# Design review: a minibinder for a Fulvivirga STAS/SEC14 domain-containing protein

The starting design is a 92-residue helical minibinder that rests its third and fourth helices on the target, a STAS/SEC14 domain-containing protein from Fulvivirga. All structures and binding outcomes here come from computational prediction rather than measurement.

Target sequence: MDKKVNCYYDQEKGIFYKKLSGDIYLGDLITSWESIIHAKLFPDHTKQFIIDYREARLRVDPDRVKDIANIYKERNHIFSKAKVALIMQKPEQVIMPILVNEEQCGVEFKPFYTEEAAVEWLNR

Starting binder: QQRILRELLDLALKGEPSEEVEPEIEEVIREYLREYGGSTREVYDFLVEFANALEAKAEKQGEDLDAEELSRIMARIARAFIRVYRAFRRRR

Predicted starting complex, target first:
């Protein structure tokens, strides 16, 4: 995994954590998930995910929103009915997750400002 | 576009969501879409402009509107925009 992406699985909470840093392009999103899944870094039944964007800047054109959603649609056997909490720092960062969520890819995306709020939402 | 932006900003900063405020926000969004017809890119650009204006207003006021509050406001407006936008597209 290159230094843009760091991840680990929390067995106690059943949550997979993915932290992004720097400029993140569409290819980075695709490649990171491909690598994580190939390496089996979380159990097959995992449905709770946190993606931390606080040190990242998403560099994906809004016209490519469907391509982001397709990452999850194409891996529906893994992500169906999953919840993905996104940890944000700036207000504008919520726009793309909201747009992706409207593509109805079988995954619920929701932005949060704190890790605590995200974990609370995942447990509902 | 600036009038609509200002009107949305004023409504968003009135405080918590309510049965009275949310319909007003949605009507302003409908006005935007009727006048501009909104592609995905145009809606995105408007929302970025709104986010920038929201941050600037909070900074100018010297207030304790922290990043969490601003993010909640932004998410609320973005979701309202998408809801109205989808209804607008179905009609077409």
């Amino acid at each position: 995994m290159d230094k843009k992406v760091n991840c680990y699985y929390d067995q106690e909470k059943g949550i997979f954590y993915k932290k992004l840093s720097g400029d993140i392009y569409l290819g980075d999103l695709i490649t990171s998930w491909e690598s994580i899944i190939h390496a089996k870094l979380f159990p097959d039944h995992t449905k709770q995910f946190i993606i931390d964007y606080r040190e990242a800047r998403l560099r994906v054109d809004p016209d490519r929103v469907k391509d982001i959603a397709n990452i999850y649609k194409e891996r529906n056997h893994i992500f169906s009915k999953a919840k993905v909490a996104l940890i944000m720092q700036k207000p504008e960062q919520v726009i793309m997750p909201i747009l992706v969520n409207e593509e109805q890819c079988g995954v619920e995306f929701k932005p949060f400002y704190t890790e605590e709020a995200a974990v609370e939402w995942l447990n509902r | 576009q600036q009038r609509i932006l200002r009107e949305l900003l004023d409504l968003a900063l009135k405080g918590e969501p309510s049965e009275e405020v949310e319909p007003e926000i949605e009507e302003v969004i409908r006005e935007y879409l009727r006048e501009y017809g909104g592609s995905t890119r145009e809606v995105y650009d408007f929302l970025v402009e709104f986010a920038n204006a929201l941050e600037a207003k909070a900074e100018k006021q010297g207030e304790d509107l922290d990043a969490e509050e601003l993010s909640r406001i932004m998410a609320r407006i973005a979701r309202a925009f998408i809801r109205v936008y989808r209804a607008f597209r179905r009609r077409r």

The site centres on a helical stretch of the target, from Pro91 to Glu102. Binder helix 3 lays Tyr44, Leu47, Ala51 and Glu55 along it, and helix 4 adds Met74, Ala78 and Ile82. At the edges, binder Arg41 and Arg86 form salt bridges with target Asp61 and Glu102, while binder Ala67 and Glu68 meet target Tyr113.

Each candidate applies one or two swaps to the parent sequence, meaning the best design so far.

## 1. Y44M/R86L

Binder Tyr44 packs against target Pro62, Ile95 and Met96, and Arg86 pairs with target Glu102. Together, the swaps are predicted to weaken binding. Met44 keeps the same partners, but Leu86 only grazes the glutamate. Losing either the charge pair or the broad aromatic face could be responsible.

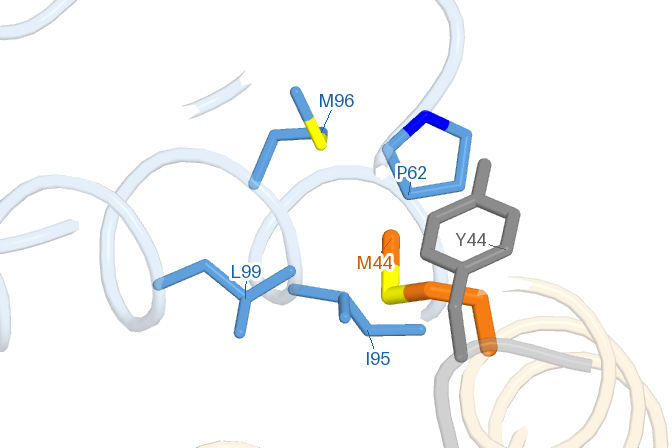
Y44M beside target Pro62, Ile95, Met96 and Leu99, with the old side chain gray, the new one orange and target residues blue. Throughout, dashed lines are the polar contacts of just the one model drawn; the discussion ignores those that don't recur across predictions.

## 2. E68N/L70F

In helix 4, Glu68 rests on target Tyr113 and Leu70 brushes target Pro91. Predicted affinity falls sharply relative to the parent sequence. The candidate has no reliable pose, so contacts cannot explain the drop.

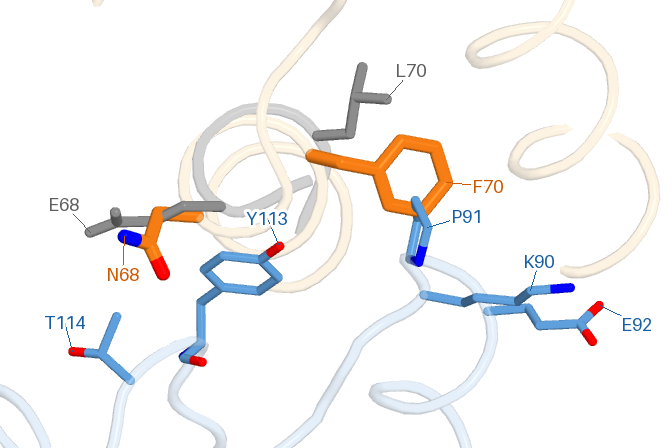
E68N/L70F laid onto the earlier pose, near target Pro91, Glu92 and Tyr113.

## 3. E63V

Binder Glu63 sits in a loop and has no lasting contact with the target. The candidate is a stronger predicted hit and becomes the parent sequence. Val63 makes no steady contact either, but the binder shifts. Its Asn52 now hydrogen-bonds to target Glu92 and its Ala67 meets target Pro111 and Phe112, while the Arg41 salt bridge and two alanine contacts disappear. The benefit seems indirect, perhaps arising from altered loop shape or charge.

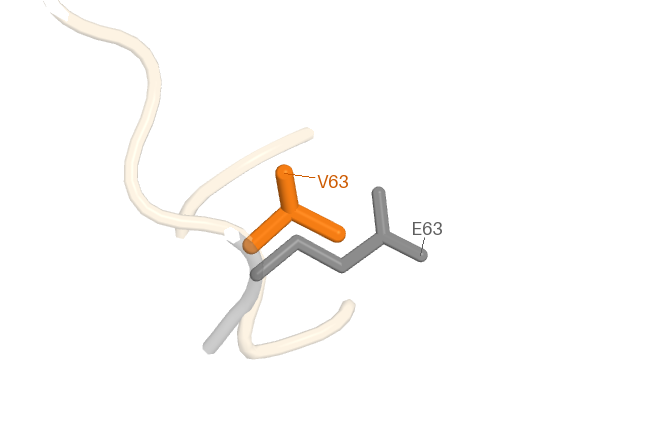
E63V, with the old binder laid onto the new pose and no target residue close enough to draw.

## 4. R41H/Y44R

Binder Arg41 and Tyr44 both lean on target Pro62, and the tyrosine also covers target Ile95. The variant is expected to bind far less strongly than the parent sequence. No dependable pose emerges. Arginine at 44 plausibly suits this nonpolar patch poorly, though His41 may contribute.

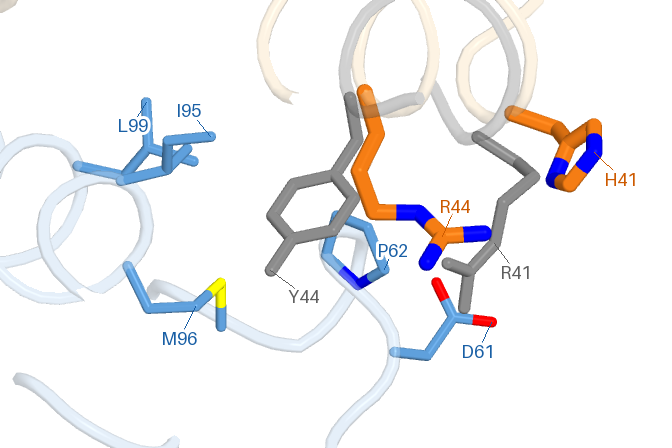
R41H/Y44R laid onto the earlier pose, near target Asp61, Pro62, Ile95 and Met96.

## 5. L70W/A75V

Consider Leu70, which packs on target Pro91 and Val94, and Ala75, which touches target Ile98. Enlarging both greatly lowers predicted affinity. Trp70 lies against target Tyr113 instead, and Val75 adds target Pro111. Despite other new contacts, the binder loses its Asn52 hydrogen bond and Ala67's packing on target Pro111 and Phe112, suggesting that the bulk unseats helix 4.

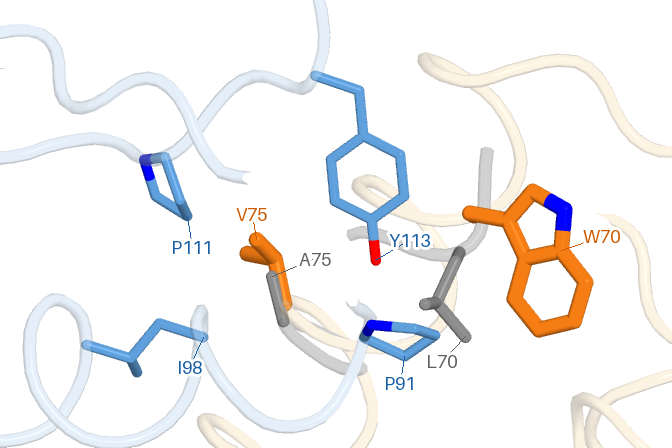
L70W/A75V with target Pro91, Ile98, Pro111 and Tyr113, the old binder laid onto the new pose.

## 6. E55R/E68K

Binder Glu55 touches target Pro91 and hydrogen-bonds to target Tyr113, while Glu68 forms a salt bridge with target Lys110. Reverse both charges and the result is a steep decline in predicted binding. Arg55 pairs with target Glu92, but Lys68 only skims target Tyr113, and the pose moves, taking binder Val48 off target Glu92 and Ile95. Repulsion between the two lysines is one likely cause.

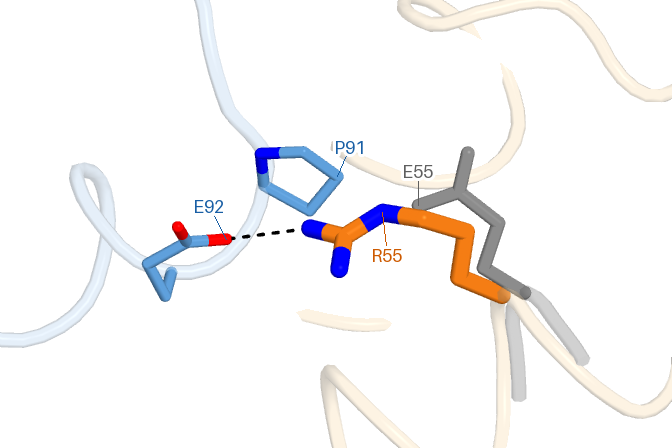
E55R with target Pro91 and Glu92, the old binder laid onto the new pose.

## 7. R41Y/Y44F

Binder Arg41 contacts target Pro62, and Tyr44 spans target Pro62 and Ile95. These swaps greatly weaken modelled binding, leaving no trustworthy pose. Phenylalanine lacks only the tyrosine's hydroxyl, so either that group matters or position 41 accepts a ring poorly.

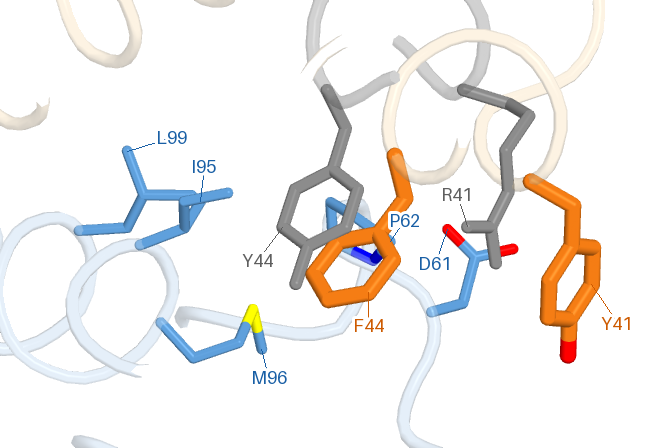
R41Y/Y44F near target Asp61, Pro62, Ile95 and Met96.

## 8. A75E

Binder Ala75 faces target Ile98. With glutamate here, predicted affinity decreases. Glu75 keeps that contact and gains a salt bridge with target Lys110, but the binder shifts, losing hydrogen bonds from its Thr40 and Asn52 to target Asp63 and Glu92. The new charge pair apparently does not repay the cost of fitting a longer, charged side chain beside isoleucine.

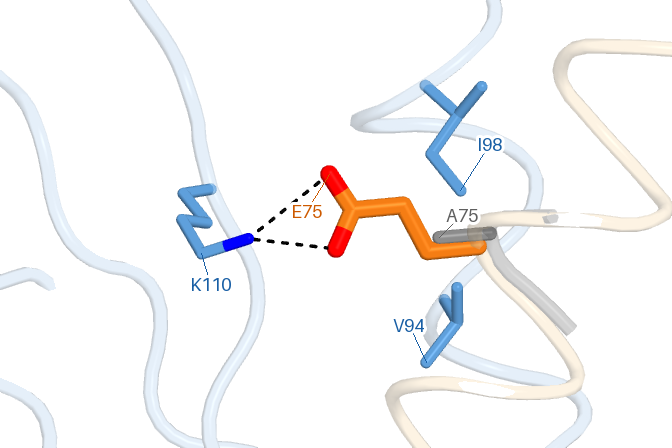
A75E with target Val94, Ile98 and Lys110, the old binder laid onto the new pose.

## 9. L47V/V48H

Binder Leu47 and Val48 both press on target Ile95, and Val48 also touches target Glu92. The candidate is a much weaker predicted hit, with no convincing pose. Shortening one side chain and making its neighbour larger and more polar probably spoils the fit around the isoleucine.

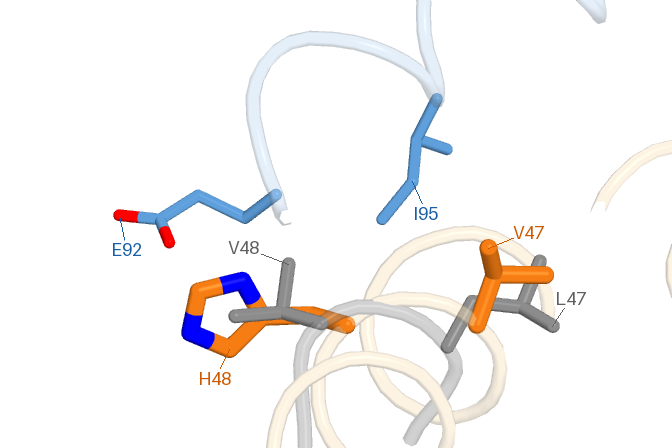
L47V/V48H laid onto the earlier pose, beside target Glu92 and Ile95.

## 10. L47I/E68Q

Leu47 contacts target Ile95, and Glu68 pairs with target Lys110. The variant is predicted to bind much less strongly and finds no reliable pose. Glutamine cannot form the salt bridge and isoleucine reshapes a nonpolar contact, but this candidate cannot separate the two effects.

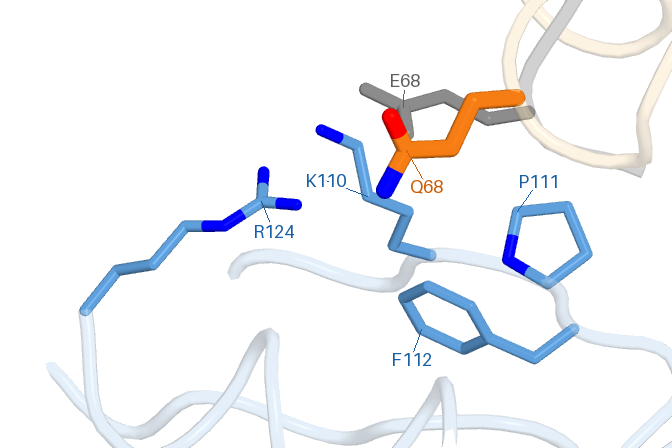
E68Q laid onto the earlier pose, near target Lys110, Pro111, Phe112 and Arg124.

## 11. L47I

Consider the swap at Leu47 alone, again against target Ile95. Predicted affinity is sharply lowered, and the pose remains uncertain. This swap suffices for a large loss, so the previous candidate says little about Gln68. Isoleucine, like valine, branches next to the backbone, which may suit both the helix and this contact less well than leucine's shape.

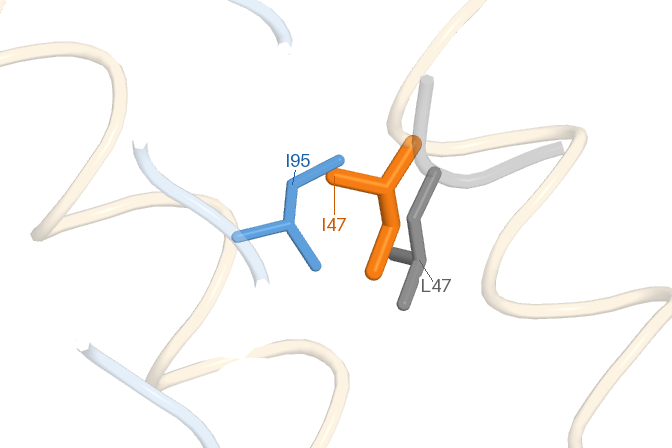
L47I beside target Ile95.

## 12. T40M/I82L

Binder Thr40 touches target Pro62 and Asp63, hydrogen-bonding to the latter, while Ile82 has no stable contact in this pose. Introducing both swaps improves predicted binding, and the candidate becomes the parent sequence. Met40 keeps the packing without the hydrogen bond, and Leu82 reaches target Leu99 and Glu102. Wider nonpolar coverage is a reasonable explanation, though neither swap is tested alone.

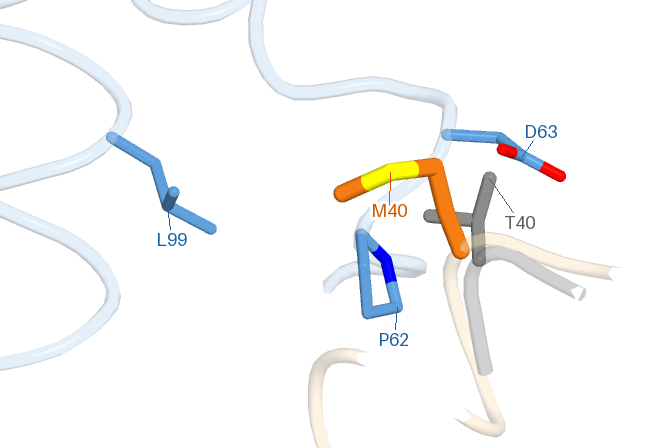
T40M near target Pro62, Asp63 and Leu99.

## 13. N52H/E55W

Binder Asn52 hydrogen-bonds to target Glu92, and Glu55 rests on target Pro91. The swaps leave predicted binding about as it is. His52 preserves the hydrogen bond and adds target Pro91, while Trp55 covers target Pro91 and Tyr113. This edge seems to have room for rings without rewarding them, and the parent sequence stays.

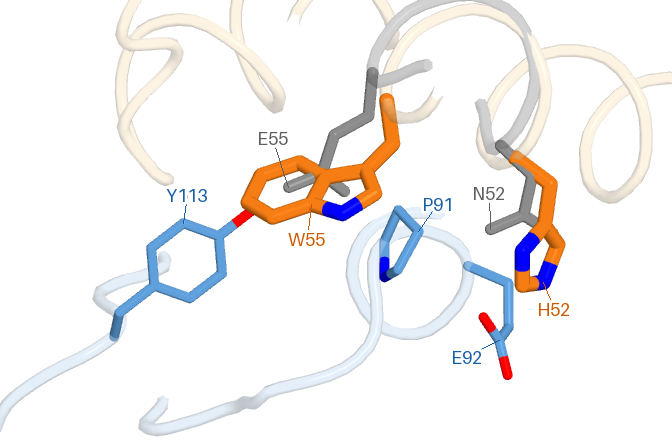
N52H/E55W with target Pro91, Glu92 and Tyr113.

## 14. L65I

Leu65, in a binder loop, only grazes target Tyr113. Predicted affinity is roughly maintained, and the swap is not kept. Ile65 makes the same glancing contact, so branching probably matters little this far out.

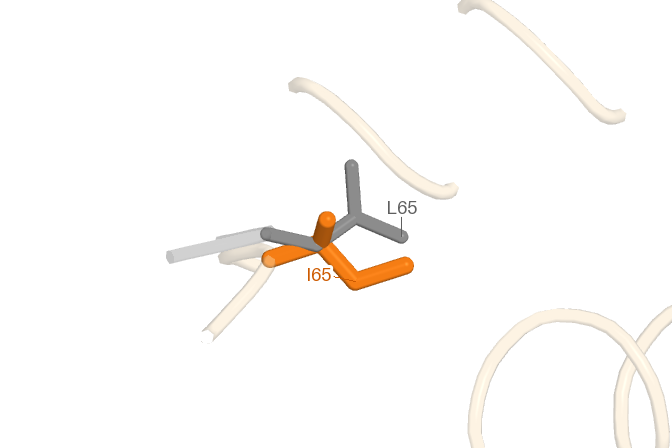
L65I, with no target residue close enough to draw.

## 15. E55A/A78I

Binder Glu55 lies on target Pro91, while Ala78 scarcely reaches target Ile98. The candidate is a stronger predicted hit and takes over as the parent sequence. Ala55 retains the proline contact, and Ile78 packs against target Ile95 and Ile98. Isoleucine plausibly fills a nonpolar gap, although removing an acid near target Glu92 may also help.

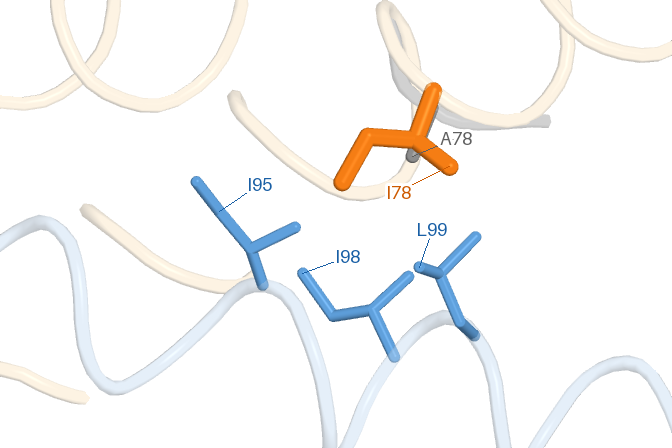
A78I with target Ile95, Ile98 and Leu99.

## 16. R79K

Binder Arg79 packs against target Glu102 and forms a salt bridge with it. The variant is expected to bind about as strongly as the parent sequence, which stays. Lys79 keeps both interactions, suggesting that either long, positive side chain serves.

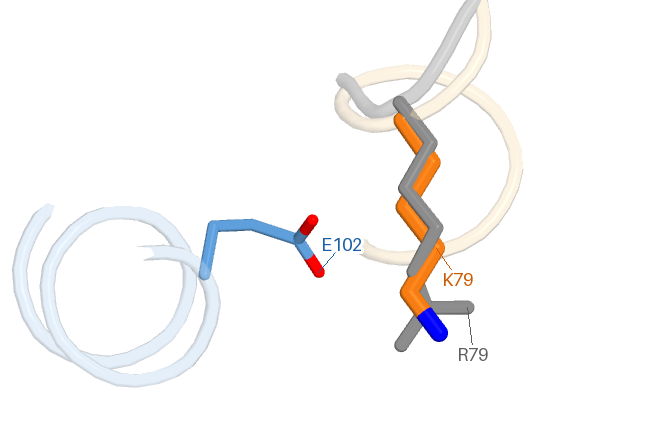
R79K beside target Glu102.

## 17. N52F/E68W

Consider two polar links, from binder Asn52 to target Glu92 and from binder Glu68 to target Lys110. Putting aromatics at both lowers predicted affinity. Phe52 packs on target Pro91 and Glu92, and Trp68 on target Lys110 and Pro111, but binder Leu47 leaves target Ile95. The added surface apparently cannot replace that contact, the hydrogen bond and the salt bridge.

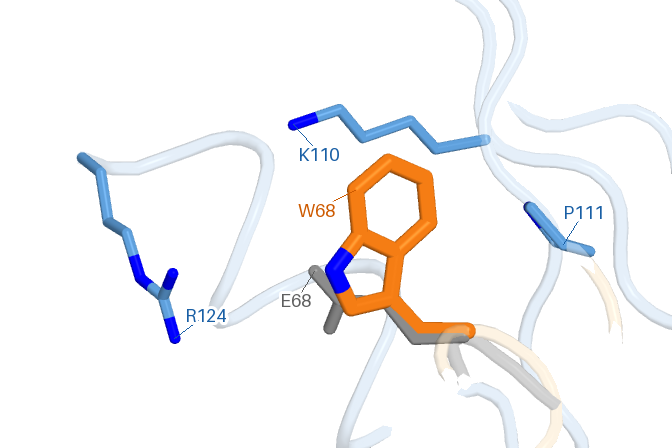
E68W near target Lys110, Pro111 and Arg124.

## 18. Y44R/A75Y

Tyr44 now covers target Pro62, Ile95, Met96 and Leu99, and Ala75 touches target Ile98. Making both swaps brings a large decline in predicted binding. Arg44 retains only the proline, while Tyr75 keeps the isoleucine and hydrogen-bonds to target Glu102. Uncovering the nonpolar patch probably costs heavily, though bulk at 75 may share the blame.

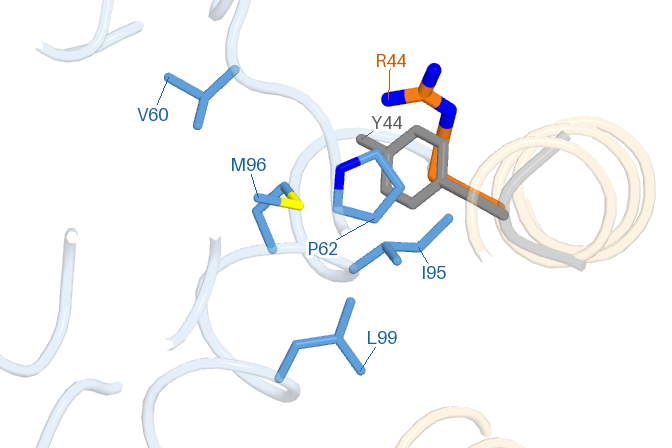
Y44R with target Val60, Pro62, Ile95, Met96 and Leu99.

## 19. E7Q

Glu7, in binder helix 1, has no steady contact with the target. The swap leaves predicted binding essentially unchanged and is not kept. Gln7 also stays clear, consistent with a position outside the interface.

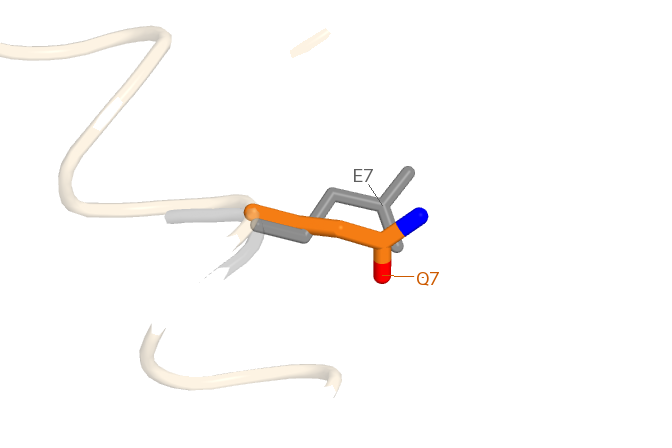
E7Q, with no target residue close enough to draw.

## The resulting design

The best design is candidate 15, which carries T40M/E55A/E63V/A78I/I82L. It is predicted to bind far better than the starting design, and its interface is modelled with confidence.

Final binder: QQRILRELLDLALKGEPSEEVEPEIEEVIREYLREYGGSMREVYDFLVEFANALAAKAEKQGVDLDAEELSRIMARIIRAFLRVYRAFRRRR

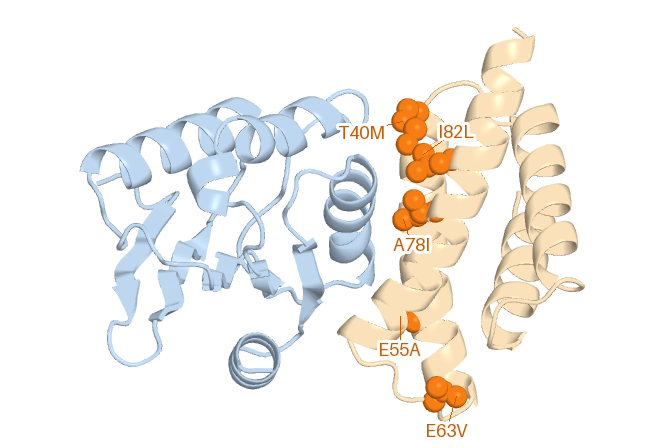
The final complex, with the target pale blue, the binder pale orange and side chains that differ from the start as orange spheres.

## What this target wants

The predictions favor close nonpolar packing around target Ile95, Ile98 and Leu99. Binder helix 3 supplies Tyr44, Leu47 and Val48, and helix 4 supplies Met74, Ile78 and Leu82. The case for leucine at 47 is clearest, since even its isomer fares badly. Every candidate replacing Tyr44 or Leu70 also loses ground, although each carries a second swap.

Around that core, the models favor a hydrogen-bond donor at binder position 52 for target Glu92, an acid at 68 for target Lys110, and arginine or lysine at 79 for target Glu102. Position 55 appears tolerant. Val63 is worth keeping although it has no steady target contact, while Met40 has support only in combination with Leu82.

The predictions argue against branching next to the backbone at 47, charge at 44, and enlarging Leu70 or Ala75. A new salt bridge or aromatic contact is not expected to help if it displaces the interactions already holding the two helices on the target.